Target, a DUF7079 domain-containing protein from Gammaproteobacteria: MPPVDEWRVALWRALSELFLDTEPDTLTFDYVARVVLESGYRPEQVRQVLWAELYPVLAANLASVAGEWAGWSDAWLLEHIRPASEPARQGGHGSTAREIRRCWAEIAARLPTGFS

Starting antibody Fv, with heavy and light chains each numbered sequentially: VH: DVQLQESGPSLVKPSQTLSLTCSVTGDSISSRYWSWIRKFPGNRLEYMGYVAYDGSAYYNPSLKSRISITRDTSKNQYYLDLNSVTTEDTATYYCANFAGTYWGQGTLVTVSA VL: DIVLTQSPATLSVTPGNSVSLSCRASQSISNLLHWYQQKSHESPRLLIKYASQLVSGIPSRFRGRGRGTRFRLSINSVETEDFGMYFCQQVSVYSPTFGGGTKLEIK

Folding the sequences together gives this model.
């Protein structure tokens, strides 16, 4: 399995906050935006991590009544998330994808132009 | 693997512009965010600002419009310009990546007549 | 502005003993806090990011805890190379600020 650099793991950890069974707040969006800036990833790379890597694995947690609310460890993320080499669509019409798009808009507002 | 090194004058006269260069090796400055931080006498640290991968910059509001951070991707360098300096700008100036995991060695700049 | 208050200003310890350094924020900053060490004539060294995440290459005797307004850096069994200044930094994307520092010195 290909190695995953520490910046991608940091992005996985931060962006996974959007999938917790708790309502994210302004401090959550500040945290995620900070990690995006620290990673140095370009907008298309960050969208790829969110929509191609995390969303397929974690989206079900937002649809679950008894979903994860405390977070995922780095070990868990490394075991279950895989880097993608190609872009993915930003989900469809479902409520989960809509909520993730809403949260992403909050994060992008804290970032340089191009992240929306 | 990534190395940063500050360069520029060690002495600047009041009212002049303090200009420093950070030379980066081991990574492309166009793929990362890059910061300037300074340490005053008495061990107070101040975050000054950063330049983004697209050349846009963020500045600490306390520095108002006196500060400019720019870059030259062809030289793999980024720059600090601080206008209208006073003796209160005497400090050790550091360049660092945005994450704070790589720092230059720091350069002491004294503002004195 | 978010003010970080570090205490104590100076902490004297015999090597082998454990210590805890405090950082308090003037408002909640969630986990948006880093810890740096700076020894004389050296650049700052990042120890802990986001309150509790140990940076690669930092000895496991360093541990960060806290969330909200109260944060601590612990050093279990202090070694002679640990003496120096320790700074907390809040890492808002808008205007990061540093605490005033704690000097860790030999007793």

All structures and binding outcomes described here were predicted by computation, and none was measured.

## Mutant 1: light N31L

Light N31, in CDR-L1, only grazed target Y31. Replacing it with leucine was predicted to weaken binding severely. The mutant could not be placed on the target with confidence, so the starting design remained the reference. Such a faint contact did not explain so large an effect, though a branched, purely hydrophobic side chain may have suited this spot poorly.

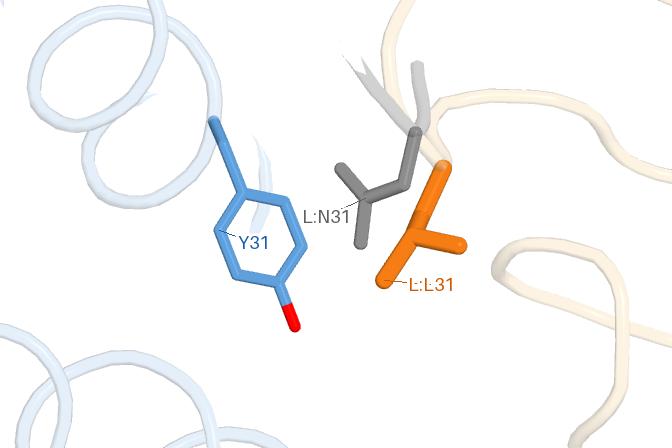
Light N31L beside target Y31, with the old side chain in gray, the new one in orange and target residues in blue. Here and below, any dashes link polar atoms that lie close in one sampled model; the description keeps to bonds found in a majority of the models.

## Mutant 2: heavy Y33W

Heavy Y33, in CDR-H1, rested against target L37 on a helix and target G40 and P112 in loops. With tryptophan in its place, computed binding went down sharply, and the swap was dropped. No reliable binding pose emerged. Tyrosine probably fitted closely among these residues, leaving too little room for a double ring.

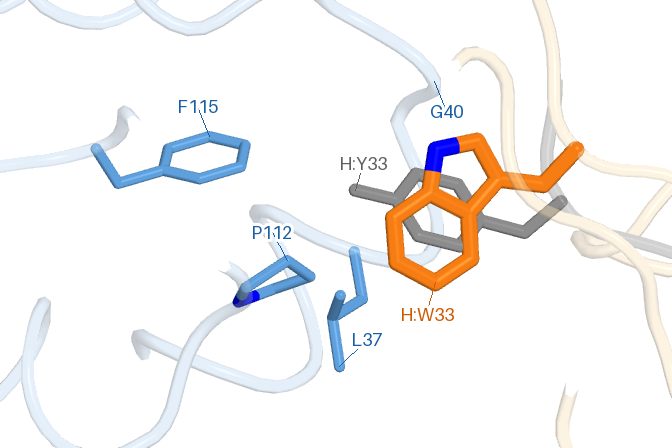
Heavy Y33W with target L37, G40, P112 and F115.

## Mutant 3: heavy Y53V

In CDR-H2, heavy Y53 packed against target F115, one aromatic ring on another. The swap to valine was predicted to be very harmful and was not kept. The model found no convincing arrangement for the complex. Valine is hydrophobic but short, and it probably could not reach the surface that the tyrosine ring had covered.

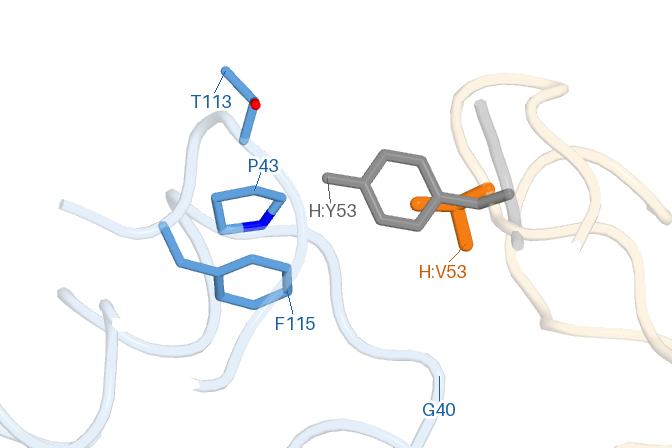
Heavy Y53V with target G40, P43, T113 and F115.

## Mutant 4: light Y94N

Light Y94, in CDR-L3, brushed target D30 and R110. Changing it to asparagine was predicted to improve binding, and this mutant became the reference. The asparagine made no lasting contact with the target, while heavy Y53 gained packing against target R42. Removing a bulky ring that contributed little may have let the Fv settle more favorably, although the contacts did not establish a cause.

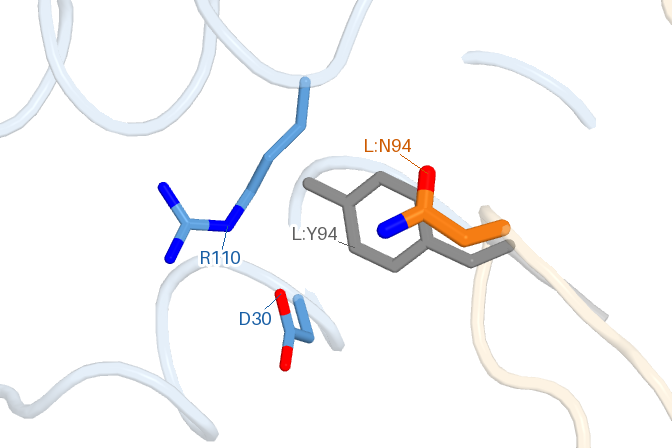
Light Y94N with target D30 and R110.

## Mutant 5: heavy F98R

Heavy F98, in CDR-H3, lay against target R34, L37 and E38, which share one face of a helix. An arginine here was predicted to impair binding greatly, so the phenylalanine stayed. The mutant had no dependable pose. Arginine might in principle have paired with target E38, but it also brought a positive charge toward target R34 and removed a flat, nonpolar surface. The site seemed to need the ring's packing more than a charge.

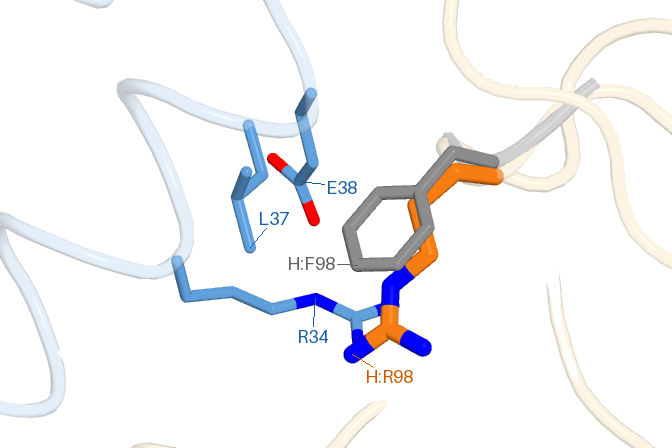
Heavy F98R, laid onto the earlier design's pose, with target R34, L37 and E38.

## Mutant 6: heavy Y53N

In the current reference, heavy Y53 packed against target R42 and P43. Computed binding went down when it became asparagine, and the reference was unchanged. The new residue held no consistent contact, and a hydrogen bond gained between light Q53 and target Y31 did not make up the loss. With both a small nonpolar and a small polar residue faring worse at heavy position 53, the reach and breadth of the ring were the likely requirement.

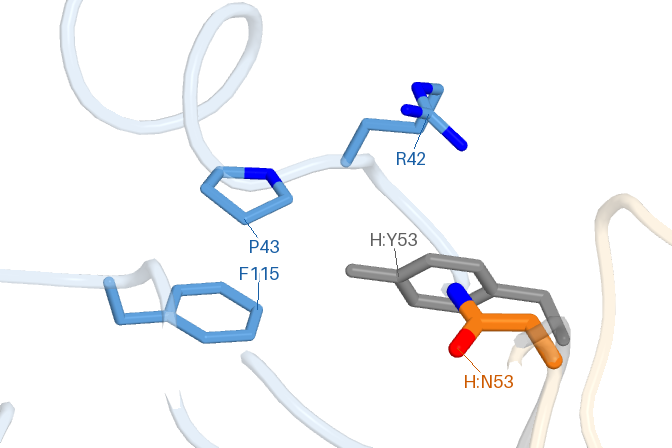
Heavy Y53N with target R42, P43 and F115.

## Mutant 7: light S30R

Light S30, in CDR-L1, sat against target L27. The swap to arginine was predicted to strengthen binding and was carried forward with light Y94N as the new reference.

The arginine formed a salt bridge with target E17 and packed on target L27 and Y31. Its length probably let it cover nonpolar surface while delivering a charge to a carboxylate beyond serine's reach. Elsewhere, heavy F98 gained a backbone hydrogen bond to target R34. Light H34 and Q53 lost their hydrogen bonds to target E38 and R13, respectively, and light Y50 lost its packing on target V35, but these losses were apparently outweighed.

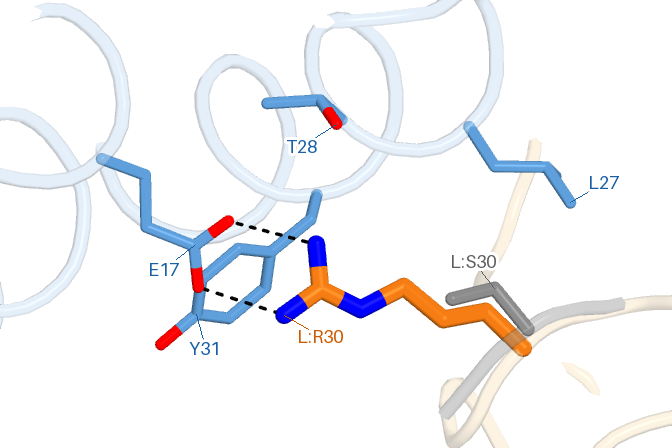
Light S30R with target E17, L27, T28 and Y31.

## Mutant 8: heavy S30Y and heavy A52Y

Heavy S30, in CDR-H1, had no stable contact with the target, and heavy A52, in CDR-H2, only skimmed target P112. Turning both into tyrosine was predicted to weaken binding, and neither swap was retained.

Heavy Y30 just reached target R42, and heavy Y52 packed on target P112. Light Y50 regained its packing on target V35, and light Q53 its hydrogen bond to target R13. The added contacts did not account for the decline, and this mutant alone could not show which swap was responsible.

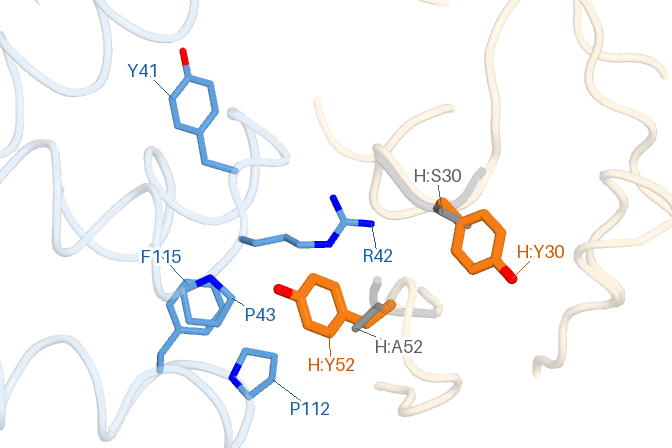
Heavy A52Y and heavy S30Y with target Y41, R42, P43, P112 and F115.

## Mutant 9: heavy A52Y

This time heavy A52, with its marginal contact to target P112, was the only residue changed. The single swap was predicted to be harmful, and the alanine was kept. The tyrosine again packed on target P112, and the same two light-chain contacts returned.

Heavy A52Y was therefore enough to lower computed binding, leaving the effect of heavy S30Y unresolved. Aromatic rings often pack well on proline, but this one may have crowded its neighbors or strained CDR-H2, a cost that the contacts would not reveal.

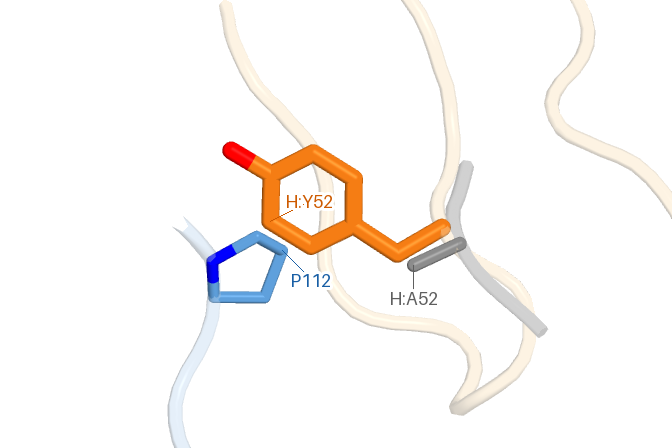
Heavy A52Y beside target P112.

## Mutant 10: light Y50T

Light Y50, in CDR-L2, packed along target Y31, R34 and E38 and also hydrogen-bonded to that glutamate. With threonine there, computed binding fell steeply, and the swap was discarded. No trustworthy pose was obtained. Threonine kept a hydroxyl, but it was probably too short either to carry that group to target E38 or to span successive turns of the helix.

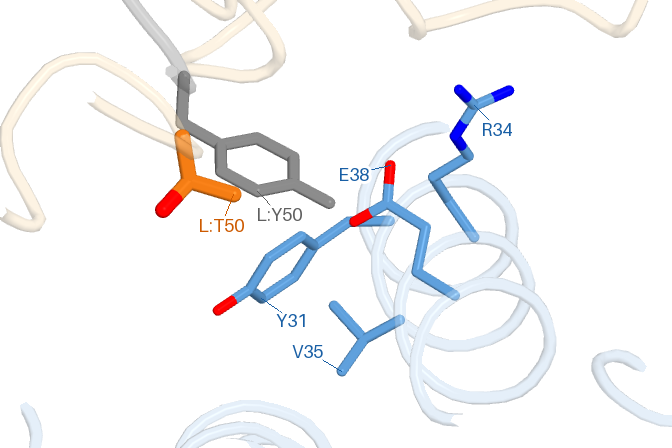
Light Y50T with target Y31, R34, V35 and E38.

## Mutant 11: light S28I

Light S28, in CDR-L1, made only glancing contact with target L27. Isoleucine was predicted to be harmless but no real help, so the reference stood. The new side chain's contact with target L27 was just as faint. The hydrogen bond from light H34 to target E38 and the packing of light Y50 on target V35 reappeared, without a clear benefit. Position 28 seemed too peripheral for extra hydrophobic surface to matter.

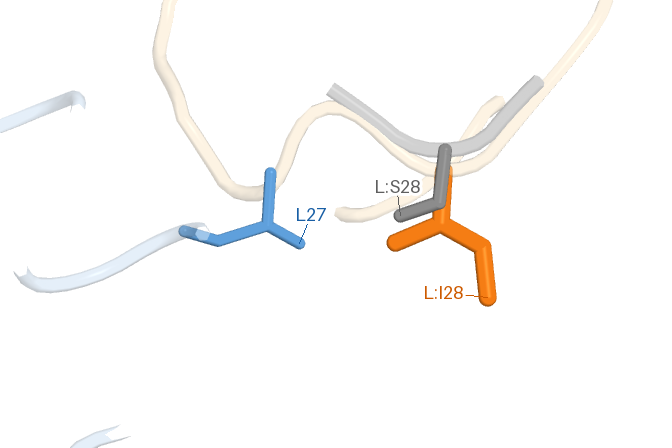
Light S28I beside target L27.

## Mutant 12: light S28I and light N31H

Light S28 still lay at the fringe of target L27, and light N31 by now had no persistent target contact. Swapping them together for isoleucine and histidine was predicted to improve binding. Both joined light S30R and Y94N in the new reference.

Light H31 packed on target Y31, which light R30 no longer did, while light I28 remained marginal. Heavy Y50 also gained packing on target L37. Since light S28I alone had changed little, the histidine was the likelier source of the gain, though it was never tried by itself. A flat, polar ring may suit target Y31 better than the branched leucine tried in the starting design.

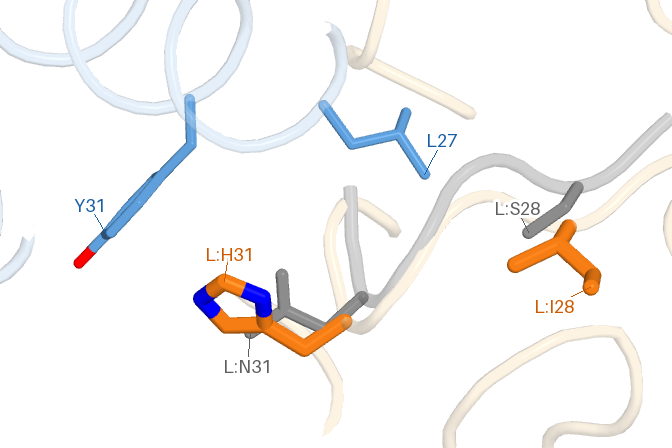
Light N31H and light S28I with target L27 and Y31.

## Mutant 13: light H34Y and light V91Y

In this reference, light H34 in CDR-L1 hydrogen-bonded to target E38, and light V91 in CDR-L3 packed on target R34. Replacing both with tyrosine was predicted to impair binding, and the pair was set aside.

Light Y34 hydrogen-bonded to target R34 and E38, and both new rings packed on target R34. The richer contacts did not explain the outcome. Two larger side chains converging on one arginine may have overfilled the space, but neither swap was tested separately.

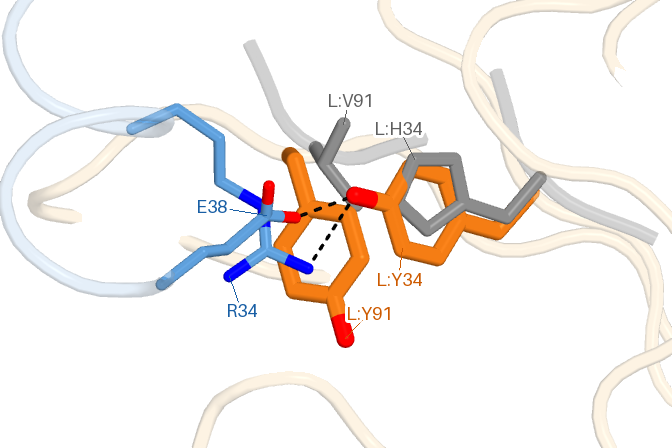
Light H34Y and light V91Y with target R34 and E38.

## Mutant 14: light I28W

Light I28 was only loosely in touch with target L27. Computed binding stayed about level when it became tryptophan, and the isoleucine was retained. Even this large ring scarcely met target L27. Serine, isoleucine and tryptophan had all behaved much alike, suggesting that the side chain here faced mostly solvent.

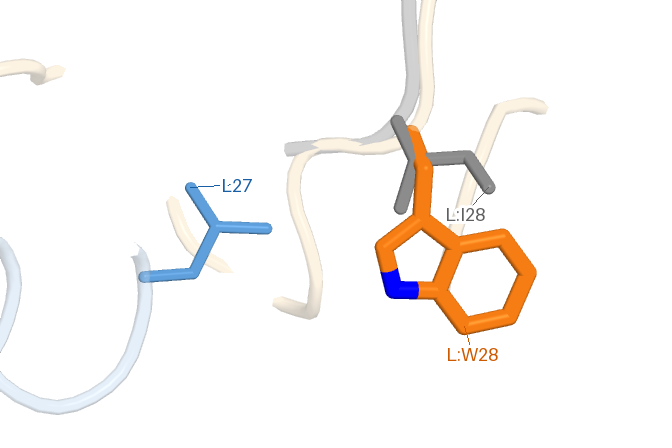
Light I28W beside target L27.

## Mutant 15: light Y50R

Light Y50 now packed on target Y31, R34, V35 and E38, with its hydrogen bond to the glutamate intact. The swap to arginine was predicted to weaken binding and was not adopted.

The arginine formed a salt bridge with target E38 and still packed on target Y31, but the packing on target R34, V35 and E38 was gone. Its length and charge may have preserved a pose where threonine had not. Both swaps suggested that the tyrosine's broad coverage of the helix mattered, and that a salt bridge could not replace it.

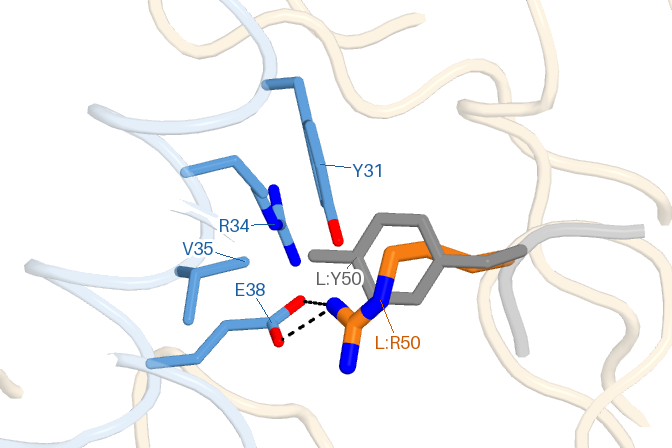
Light Y50R with target Y31, R34, V35 and E38.

## The best design and what the target favors

The best design was mutant 12, which carried light S28I, S30R, N31H and Y94N with an unchanged heavy chain. It was predicted to bind far better than the starting design, with moderate confidence in the modelled interface.

Final sequences: VH: DVQLQESGPSLVKPSQTLSLTCSVTGDSISSRYWSWIRKFPGNRLEYMGYVAYDGSAYYNPSLKSRISITRDTSKNQYYLDLNSVTTEDTATYYCANFAGTYWGQGTLVTVSA VL: DIVLTQSPATLSVTPGNSVSLSCRASQIIRHLLHWYQQKSHESPRLLIKYASQLVSGIPSRFRGRGRGTRFRLSINSVETEDFGMYFCQQVSVNSPTFGGGTKLEIK

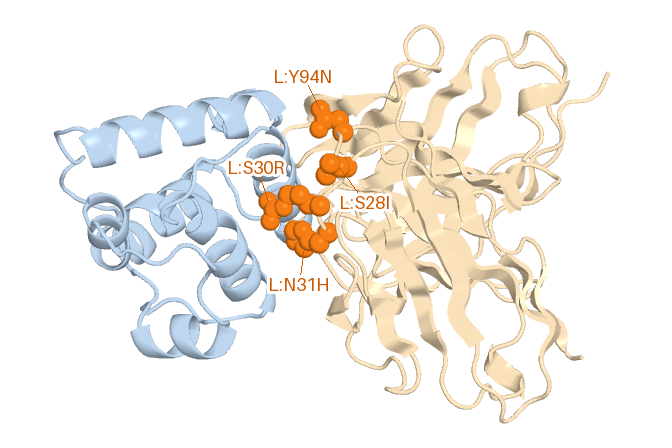
The whole final complex, with the target in pale blue, the binder in pale orange and the side chains that differ from the start as orange spheres.

The predictions favored aromatic packing along the target helix that bears Y31, R34, V35, L37 and E38. Light Y50 and heavy F98 covered this face, supported by heavy A99, heavy Y50, light L32 and light V91, while light Y50 and H34 supplied hydrogen bonds to target E38. Heavy Y33 fitted against target L37 and G40, where tyrosine was preferred to tryptophan. Heavy position 53 called for a tyrosine-sized ring to reach target R42, P43 and F115.

The predicted gains came from around this core. They favored a long, positive side chain at light position 30 to pair with target E17, probably a polar ring at light position 31 against target Y31, and asparagine over tyrosine at light position 94. Light position 28 tolerated small and large side chains alike.

The predictions argued against shortening light Y50 or heavy Y53, trading light Y50 or heavy F98 for arginine, and placing leucine at light position 31. They also disfavored added bulk at heavy positions 33 and 52, or at light positions 34 and 91 together, even where it produced new contacts.